The target is a YkgJ family cysteine cluster protein.

Target sequence: MEVVLDCLKIKCHKCCEETEMQLSKSDIKRIEKLGYKADEFSEVKDGVRVLKNVDGKCFFLKDGKCSIYESRPFGCRLYPVVWDVERKRAVVHDFCPLASSVSKITLKKVERALKKHILSIFDEL

Starting antibody, numbered sequentially along each chain, with its residues marked VH or VL below: VH: EVQLVESGGGLVQPGGSLRLSCAASGFRVYLNDMVWVRQAPGKGLEWVAFIEFIMAKRYYADTMKGRFTISRDNSKNTLYLQMNSLRAEDTAVYYCTRYSVGRNLLDVWGQGTLVTVSS VL: DIQMTQSPSSLSASVGDRVTITCSASSSVLGVYWYQQKPGKSPKPWIYRNDNLASGVPSRFSGSGSGTDFTLTISSLQPEDFATYYCQHNYAYQMTFGQGTKVEIK

Structure prediction before any mutation:
């Protein structure tokens, strides 16, 4: 399940800069199956495992592309769809230049999965 | 009650460094988008930095990039702004604020902390 | 980048007057956000998504506009409306404020 955007067509990789994507155990296992070790691509910050950055860019950002695109963390698959903690709904973060291309149908489709993903990361919170 | 309280402002010489803190109560910093906005004396509001909840992605105004770092300590429920290579034009009241993704609005503001950069 | 230009920069008006403040974007935008700031105080959320009043904002305030031109209107100015008003918009990983409009009582 993912939100489909034209980021590659417009060569936009800003969401992969200065990003410490919070990882579920499922995300870690999926990336480890590619041959990486968890401590190679991620670190624990404040009780949550997050992606590492190299020179201000995601560890996996190579030549303007995600080198593990098909195995991306679940949050990366759904961005710019984010969670409104106050209203308990999926919403579109308006910082992304392609935010207006995300349909209401797409929001509805991913809402339950996004909620489950967040709870899998912040369950102990 | 939802509150934000900034601290760490003061007088600093050009080229110096300073770390601002923002203590939150009534909500959790790491479950919310958080923002620094500044206001030079007698001037308007200027965005400084933004940290997004889901991706923990950091965003900066172009003039601050490379000099300022936004961060958070979830165990202390505190937002930080590390300011390096300070210049006279960085003199301002610095506000900590929360961004509501549901309304796209800066809905909670602290009282601000004054940073003065002067030789 | 999208620039936000407010007009006028300042105005003087009497209690009871109708006051209109404009915010113009350099390119078409879907929505603008308004903040009120009184001297010595932090800003307060005022209007979001063009025309929605924030909690506690009196009904004499309204917002309107689309495309590049947006307004904040006070139907009957009160002494407590004496403040500076800022418009704001987000786009392309940047948050941009207008320069502000100071409302003074004659």
């Amino acid at each position: 399940m993912e939100v489909v955007l034209d980021c590659l067509k417009i060569k936009c990789h800003k969401c992969c800069e200065e990003t410490e994507m919070q990882l579920s155990k499922s995300d870690i296992k999926r990336i480890e199956k590619l041959g990486y070790k968890a401590d190679e691509f991620s670190e624990v910050k404040d009780g949550v495992r997050v992606l590492k950055n190299v020179d201000g860019k995601c560890f996996f950002l190579k030549d303007g592309k995600c080198s593990i695109y098909e195995s991306r963390p679940f949050g990366c698959r759904l961005y710019p769809v984010v969670w409104d903690v106050e209203r308990k709904r999926a919403v579109v973060h308006d910082f992304c230049p392609l935010a207006s291309s995300v349909s209401k149908i797409t929001l509805k489709k991913v809402e339950r999965a996004l909620k489950k993903h967040i709870l899998s990361i912040f369950d102990e919170l | 009650e939802v509150q934000l309280v900034e601290s760490g402002g003061g007088l600093v010489q050009p080229g110096g460094s300073l770390r601002l803190s923002c203590a939150a109560s009534g909500f959790r910093v790491y479950l919310n988008d958080m923002v620094w906005v500044r206001q030079a004396p007698g001037k308007g509001l200027e965005w400084v930095a933004f940290i997004e909840f889901i991706m923990a992605k950091r965003y900066y105004a172009d003039t601050m990039k490379g000099r300022f770092t936004i961060s958070r300590d979830n165990s202390k429920n505190t937002l930080y702004l590390q300011m390096n290579s300070l210049r006279a034009e960085d003199t301002a009241v610095y506000y900590c604020t929360r961004y509501s993704v549901g309304r796209n609005l800066l809905d909670v503001w602290g009282q601000g902390t004054l940073v003065t950069v002067s030789s | 980048d999208i620039q936000m230009t407010q007009s006028p920069s300042s105005l003087s008006a009497s209690v009871g007057d109708r006051v209109t403040i404009t915010c113009s974007a350099s390119s078409s935008v879907l929505g603008v956000y308004w903040y009120q700031q009184k001297p010595g105080k932090s800003p307060k959320p005022w209007i979001y998504r063009n025309d929605n009043l924030a909690s506690g904002v009196p009904s004499r305030f309204s917002g309107s506009g689309s495309g590049t031109d947006f307004t904040l209107t006070i139907s009957s100015l009160q002494p407590e409306d004496f403040a500076t008003y800022y418009c704001q918009h987000n786009y392309a990983y940047q948050m941009t404020f207008g320069q502000g409009t100071k409302v003074e009582i004659k």

Every structure and ranking here is a computed prediction of the interface, and none comes from an experiment.

## Step 1: VH 31 and 102

Problem: VH Leu31 rests against the target's Phe122, while VH Gly102 grazes Asp84 and Arg87. What happens with VH L31V and G102Q together?

Solution: The pair ranks lower, so the starting design remains the reference. VH Val31 trades Phe122 for Val85 and Leu125, and VH Gln102 meets Arg87. Neighbouring VH Arg103 loses its salt bridge to Glu86, a possible cost, but either mutation could be responsible.

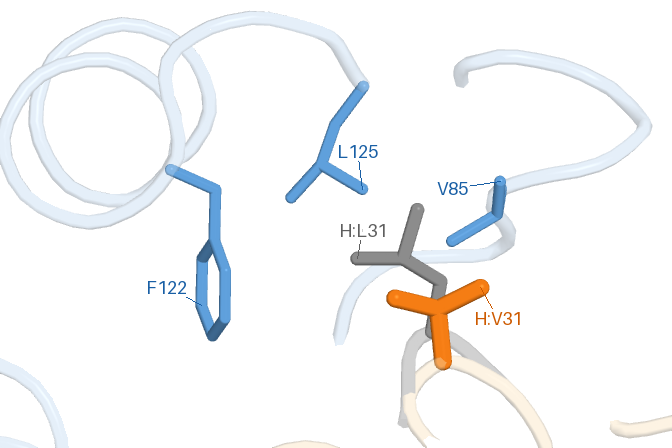
VH L31V near Val85, Phe122 and Leu125, with the old side chain gray, the new one orange and target residues blue. Only one of the repeated predictions is pictured each time, with dashes for its possible hydrogen bonds; the description keeps to bonds found in a majority of the models.

## Step 2: VL 93

Problem: VL Tyr93 contacts the target's Lys14, Phe95, Cys96 and Pro97, and forms a backbone hydrogen bond with Phe95. How does VL Y93F, removing the hydroxyl, fare?

Solution: It ranks higher and becomes the reference. VL Phe93 keeps the backbone bond and gives up Pro97 for Cys15 and Tyr79. A nonpolar ring probably settles more easily among these largely hydrophobic residues.

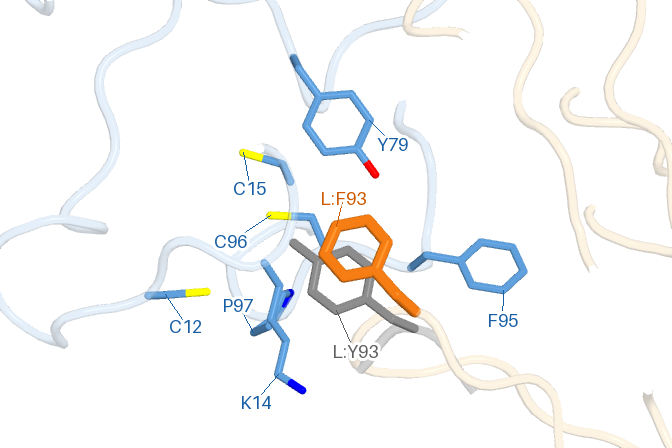
VL Y93F with the target's Lys14, Cys15, Tyr79, Phe95, Cys96 and Pro97.

## Step 3: VH 54

Problem: VH Ile54 packs against the target's Val82 and Ile118, with a backbone hydrogen bond to Gln22. What does the small, polar substitution VH I54S do?

Solution: The design ranks lower. VH Ser54 only brushes Gln22 and Val82, likely leaving a hydrophobic patch poorly covered.

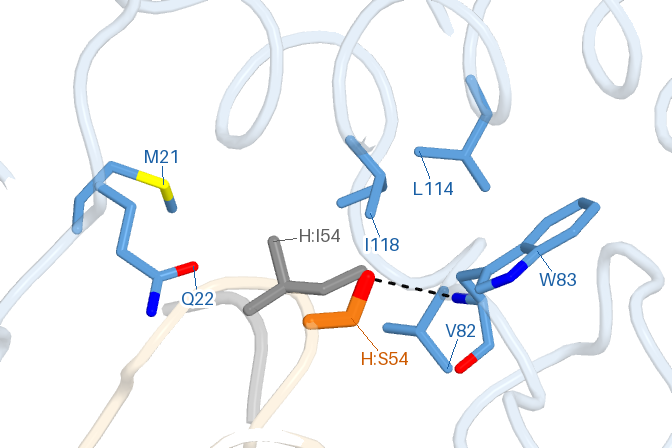
VH I54S with the target's Gln22, Val82 and Ile118.

## Step 4: VH 50

Problem: VH Phe50 lies against the target's His93 and Phe95. How does the larger ring of VH F50W compare?

Solution: Tryptophan ranks lower. It touches the same residues, but VH Tyr99 loses Phe95 and VL Asn90 loses its hydrogen bond to Asp94. The extra bulk may displace these neighbours.

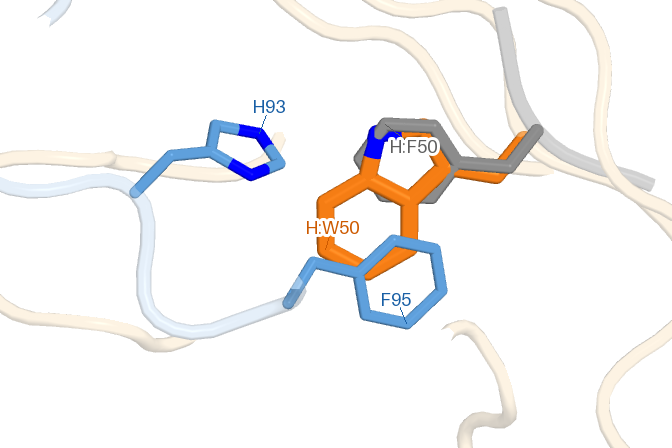
VH F50W beside the target's His93 and Phe95.

## Step 5: VH 33

Problem: VH Asp33 hydrogen-bonds to the target's His93. What follows when VH D33G removes the side chain?

Solution: The reference stays, as the variant ranks lower. VH Gly33 makes no lasting contact, and VH Tyr99 lets go of Asp94 and Phe95. Aspartate probably both anchors the histidine and helps organize nearby side chains.

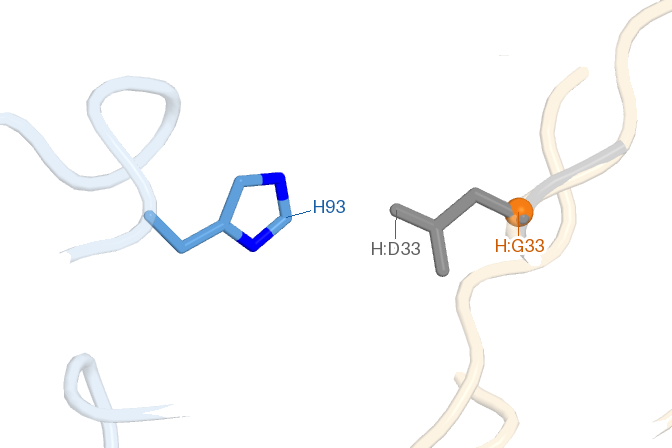
VH D33G beside the target's His93.

## Step 6: VH 101 and VL 33

Problem: VH Val101 sits against the target's Val82, Asp84 and Val91, and VL Tyr33 skims Asp94. Where do VH V101M and VL Y33K place the design?

Solution: It ranks lower, even though VL Lys33 forms a salt bridge with Asp94. VH Met101 keeps Val82 but exchanges Asp84 and Val91 for His93. A compact side chain may fit better there, though the two effects cannot be separated.

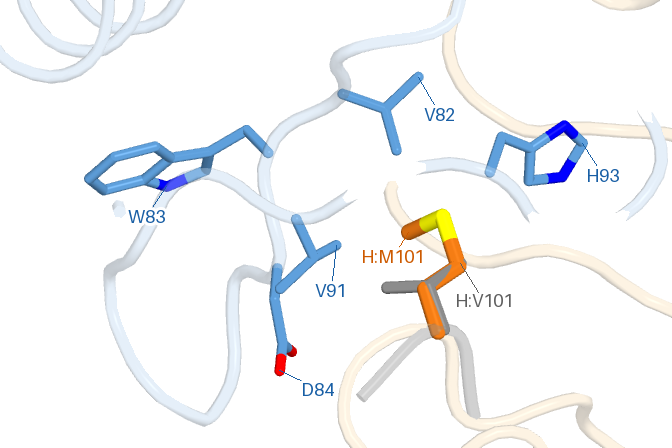
VH V101M with the target's Val82, Asp84, Val91 and His93.

## Step 7: VH 54 and VL 93

Problem: VH Ile54 covers the target's Val82 and Ile118, while VL Phe93 touches Lys14, Cys15, Tyr79, Phe95 and Cys96. What comes of VH I54L with VL F93Q?

Solution: This combination ranks lower. VH Leu54 preserves isoleucine's contacts, whereas VL Gln93 retains only Lys14 and Phe95 and loses the backbone bond. The missing ring is the likelier cause, although neither mutation is tested alone.

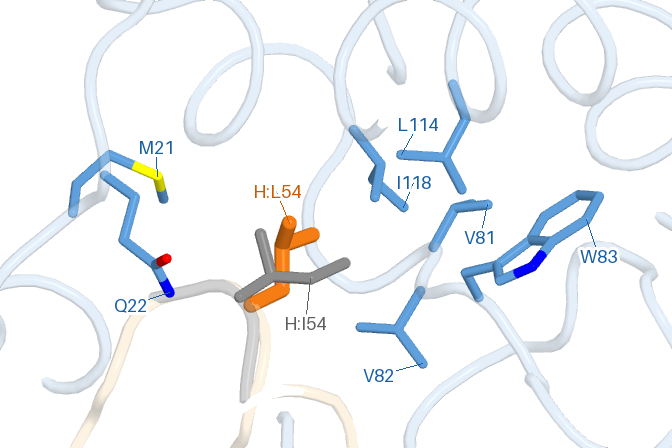
VH I54L with the target's Gln22, Val82 and Ile118.

## Step 8: VH 53

Problem: VH Phe53 packs against the target's Ile118 and Phe122, and its backbone hydrogen-bonds to Gln22. What is the effect of VH F53W?

Solution: The variant ranks far lower. VH Trp53 keeps Gln22 and Ile118 but swaps Phe122 for Trp83, while VH Tyr30 and VH Asn74 both lose Asp46. The larger ring may fit awkwardly and shift nearby loops.

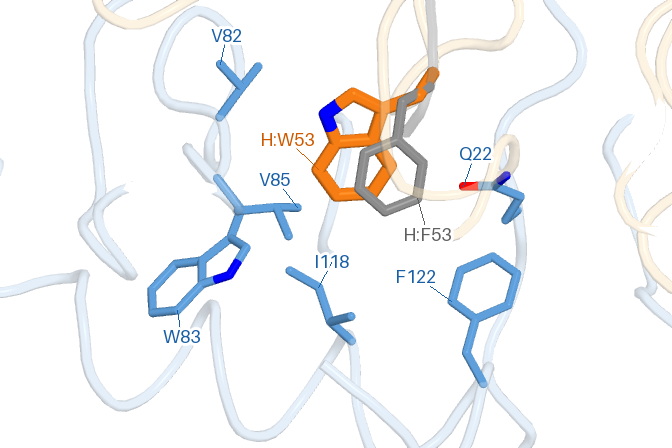
VH F53W with the target's Gln22, Trp83, Ile118 and Phe122.

## Step 9: VH 30 and VL 31

Problem: VH Tyr30 leans on the target's Asp46 and Phe122, and VL Gly31 has no stable target contact. How do VH Y30R and VL G31P fare together?

Solution: They rank higher, and both enter the reference. VH Arg30 only grazes Phe122 and Glu124, VL Pro31 makes no steady contact, and VH Asn74 gains a side-chain hydrogen bond to Asp46. These contacts explain little. Arginine may suit the acidic surroundings, or proline may stiffen its loop.

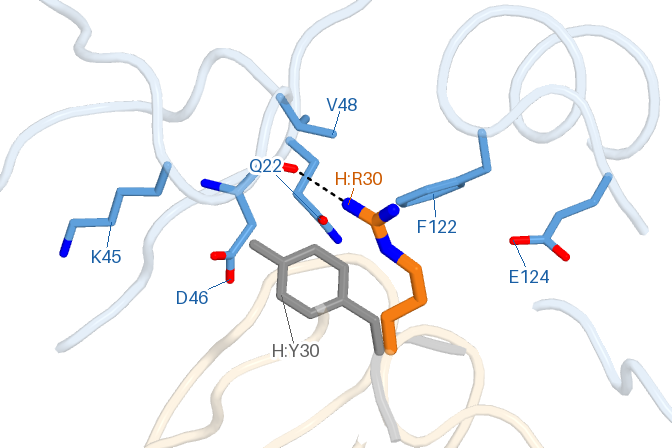
VH Y30R with the target's Asp46, Phe122 and Glu124.

## Step 10: VH 30

Problem: VH Arg30 lightly touches the target's Phe122 and Glu124. Does VH R30K, which keeps the charge, change anything?

Solution: The two rank about level, and arginine stays. VH Lys30 forms a salt bridge with Glu124 without evident benefit, perhaps because water competes for both charges.

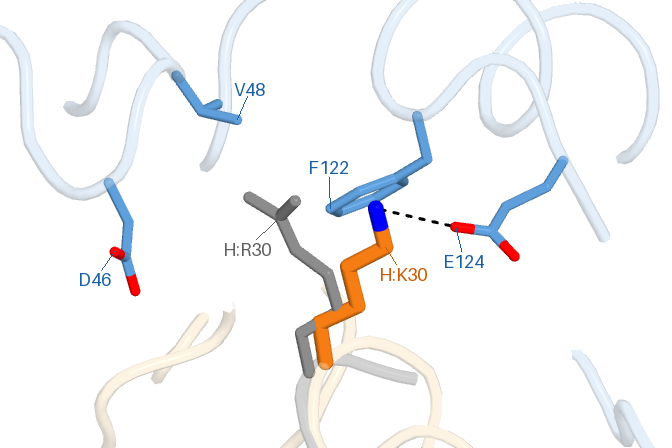
VH R30K with the target's Asp46, Phe122 and Glu124.

## Step 11: VH 53 and VL 33

Problem: VH Phe53 now contacts the target's Trp83, Val85, Ile118 and Phe122, while VL Tyr33 brushes Asp94. What results from VH F53Y with VL Y33V?

Solution: The result ranks lower. VH Tyr53 keeps the backbone bond to Gln22 and hydrogen-bonds to Trp83's backbone, but loses the hydrophobic packing. VL Val33 falls out of contact. The new bond may not repay the lost packing, though either mutation could contribute.

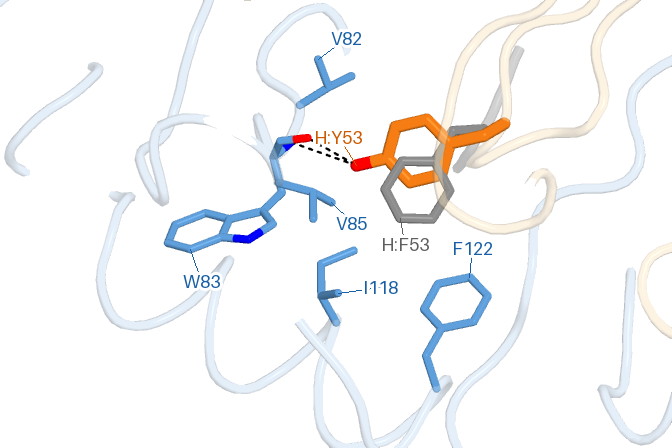
VH F53Y with the target's Trp83, Val85, Ile118 and Phe122.

## Step 12: VL 91

Problem: VL Tyr91 rests on the target's Pro97. How does the flexible side chain of VL Y91M compare?

Solution: Methionine ranks lower. It leaves Pro97 and scarcely reaches Phe95, while VL Ala92 loses Lys14 and VL Phe93 loses Cys15. Aromatic rings stack well on proline, and this one may steady the whole loop.

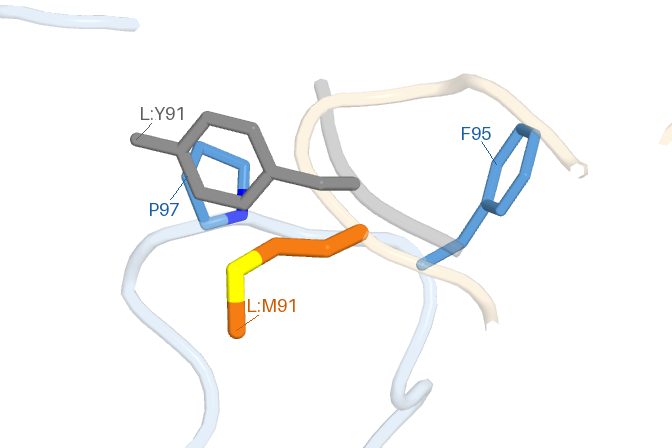
VL Y91M beside the target's Phe95 and Pro97.

## Step 13: VH 30 and VL 90

Problem: VH Arg30 skims the target's Phe122 and Glu124. VL Asn90 hydrogen-bonds to Asp94 and touches Phe95. What happens with VH R30Y and VL N90G?

Solution: Together they rank far lower. VH Tyr30 packs against Phe122 and hydrogen-bonds to Glu124, but VL Gly90 hardly contacts Phe95, and both it and VH Tyr99 lack bonds to Asp94. Disrupting that network plausibly matters, although losing arginine may add to the drop.

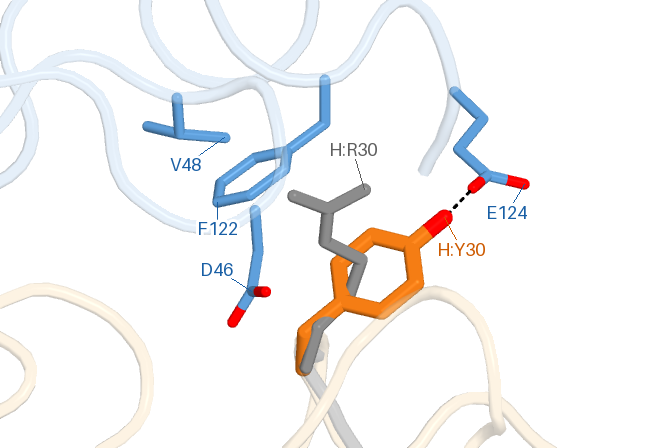
VH R30Y with the target's Asp46, Phe122 and Glu124.

## Step 14: VH 30 and 53

Problem: VH Arg30 grazes the target's Phe122 and Glu124, and VH Phe53 fits among Trp83, Val85, Ile118 and Phe122. What about VH R30Y with VH F53H?

Solution: The design ranks lower. VH Tyr30 hydrogen-bonds to Asp46 and meets Phe122. VH His53 touches Val82 and bonds to Trp83's backbone, but gives up phenylalanine's packing. As in step 11, a more polar ring may suit this site poorly, though its effect is not isolated.

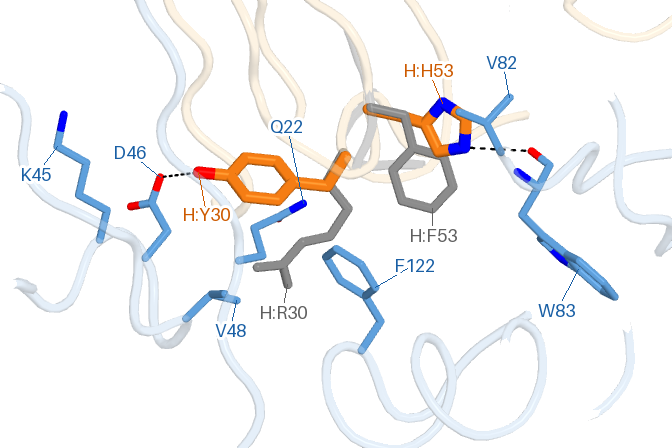
VH F53H and R30Y with the target's Asp46, Val82, Trp83 and Phe122.

## Step 15: VH 103

Problem: VH Arg103 lies close to the target's Arg87, another positive charge. What does VH R103A do?

Solution: The ranking is essentially unchanged, so the reference keeps arginine. VH Ala103 only brushes Arg87, and VH Asn104 loses Asp94. The repulsion may be mild, or its relief offset by that lost contact.

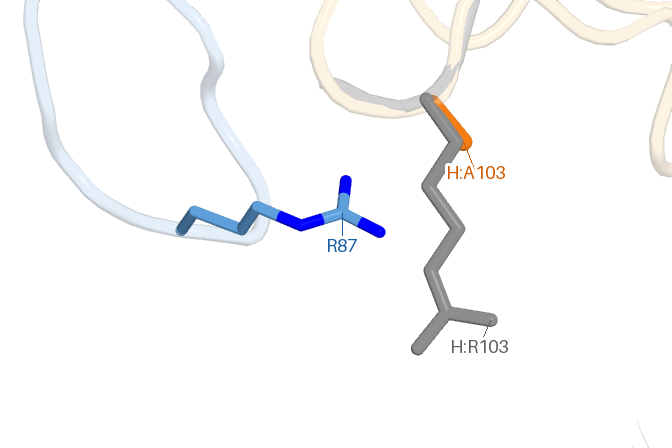
VH R103A beside the target's Arg87.

## Step 16: VH 31 and 52

Problem: VH Leu31 touches the target's Phe122 and Glu124, and VH Glu52 lies against His93. How do VH L31F and E52M fare together?

Solution: The pair ranks higher and becomes the reference. VH Phe31 spans Val85, Phe122 and Leu125, VH Met52 keeps His93, and VL Tyr33 gains a hydrogen bond to Asp94. Broader hydrophobic coverage may help, as may removing a charge from the interface, but neither mutation can be credited alone.

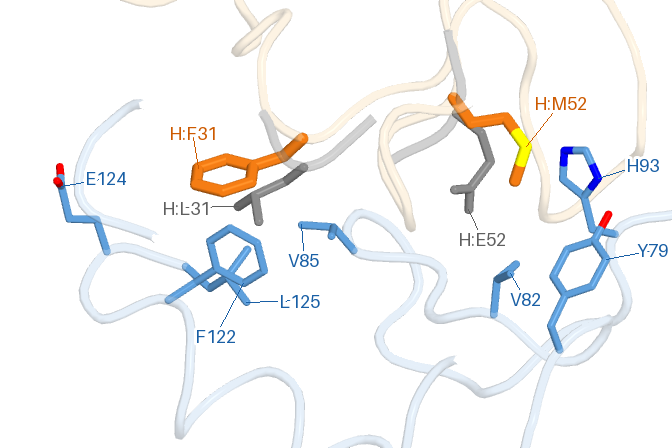
VH L31F and E52M with the target's Val85, His93, Phe122 and Leu125.

## What the predictions favor

The best design carries VH Y30R, L31F and E52M, with VL G31P and Y93F. It ranks far higher than the start, and its interface is predicted with confidence.

Final sequence: VH: EVQLVESGGGLVQPGGSLRLSCAASGFRVRFNDMVWVRQAPGKGLEWVAFIMFIMAKRYYADTMKGRFTISRDNSKNTLYLQMNSLRAEDTAVYYCTRYSVGRNLLDVWGQGTLVTVSS VL: DIQMTQSPSSLSASVGDRVTITCSASSSVLPVYWYQQKPGKSPKPWIYRNDNLASGVPSRFSGSGSGTDFTLTISSLQPEDFATYYCQHNYAFQMTFGQGTKVEIK

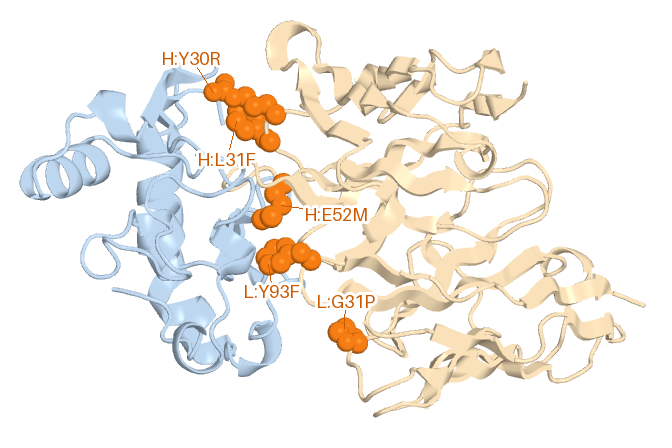
The final complex, with the target pale blue, the binder pale orange and side chains that differ from the start as orange spheres.

Around the target's His93 to Pro97, the predictions favor aromatic packing alongside specific hydrogen bonds. VH Phe50 and VL Phe93 meet Phe95, and VL Tyr91 covers Pro97. VH Asp33 bonds to His93, while VL Asn90 and VH Tyr99 bond to Asp94.

The surface formed by Val82, Val85, Ile118, Phe122 and Leu125 favors nonpolar side chains, notably VH Phe53 and VH Ile54. VH Phe31 joins them, though it was tested only alongside VH Met52. VH Met55, VH Lys57 and VH Arg58 hold the target's Lys14 to Gln22 stretch, largely through backbone bonds, but were never varied.

At the margins, arginine and lysine rank alike at VH 30, as do arginine and alanine at VH 103. The predictions argue against tryptophan at VH 50 or 53, removing the side chain at VH 33, serine at VH 54 and methionine at VL 91. More tentatively, they discourage polar rings at VH 53 and giving up established packing for a new hydrogen bond or salt bridge.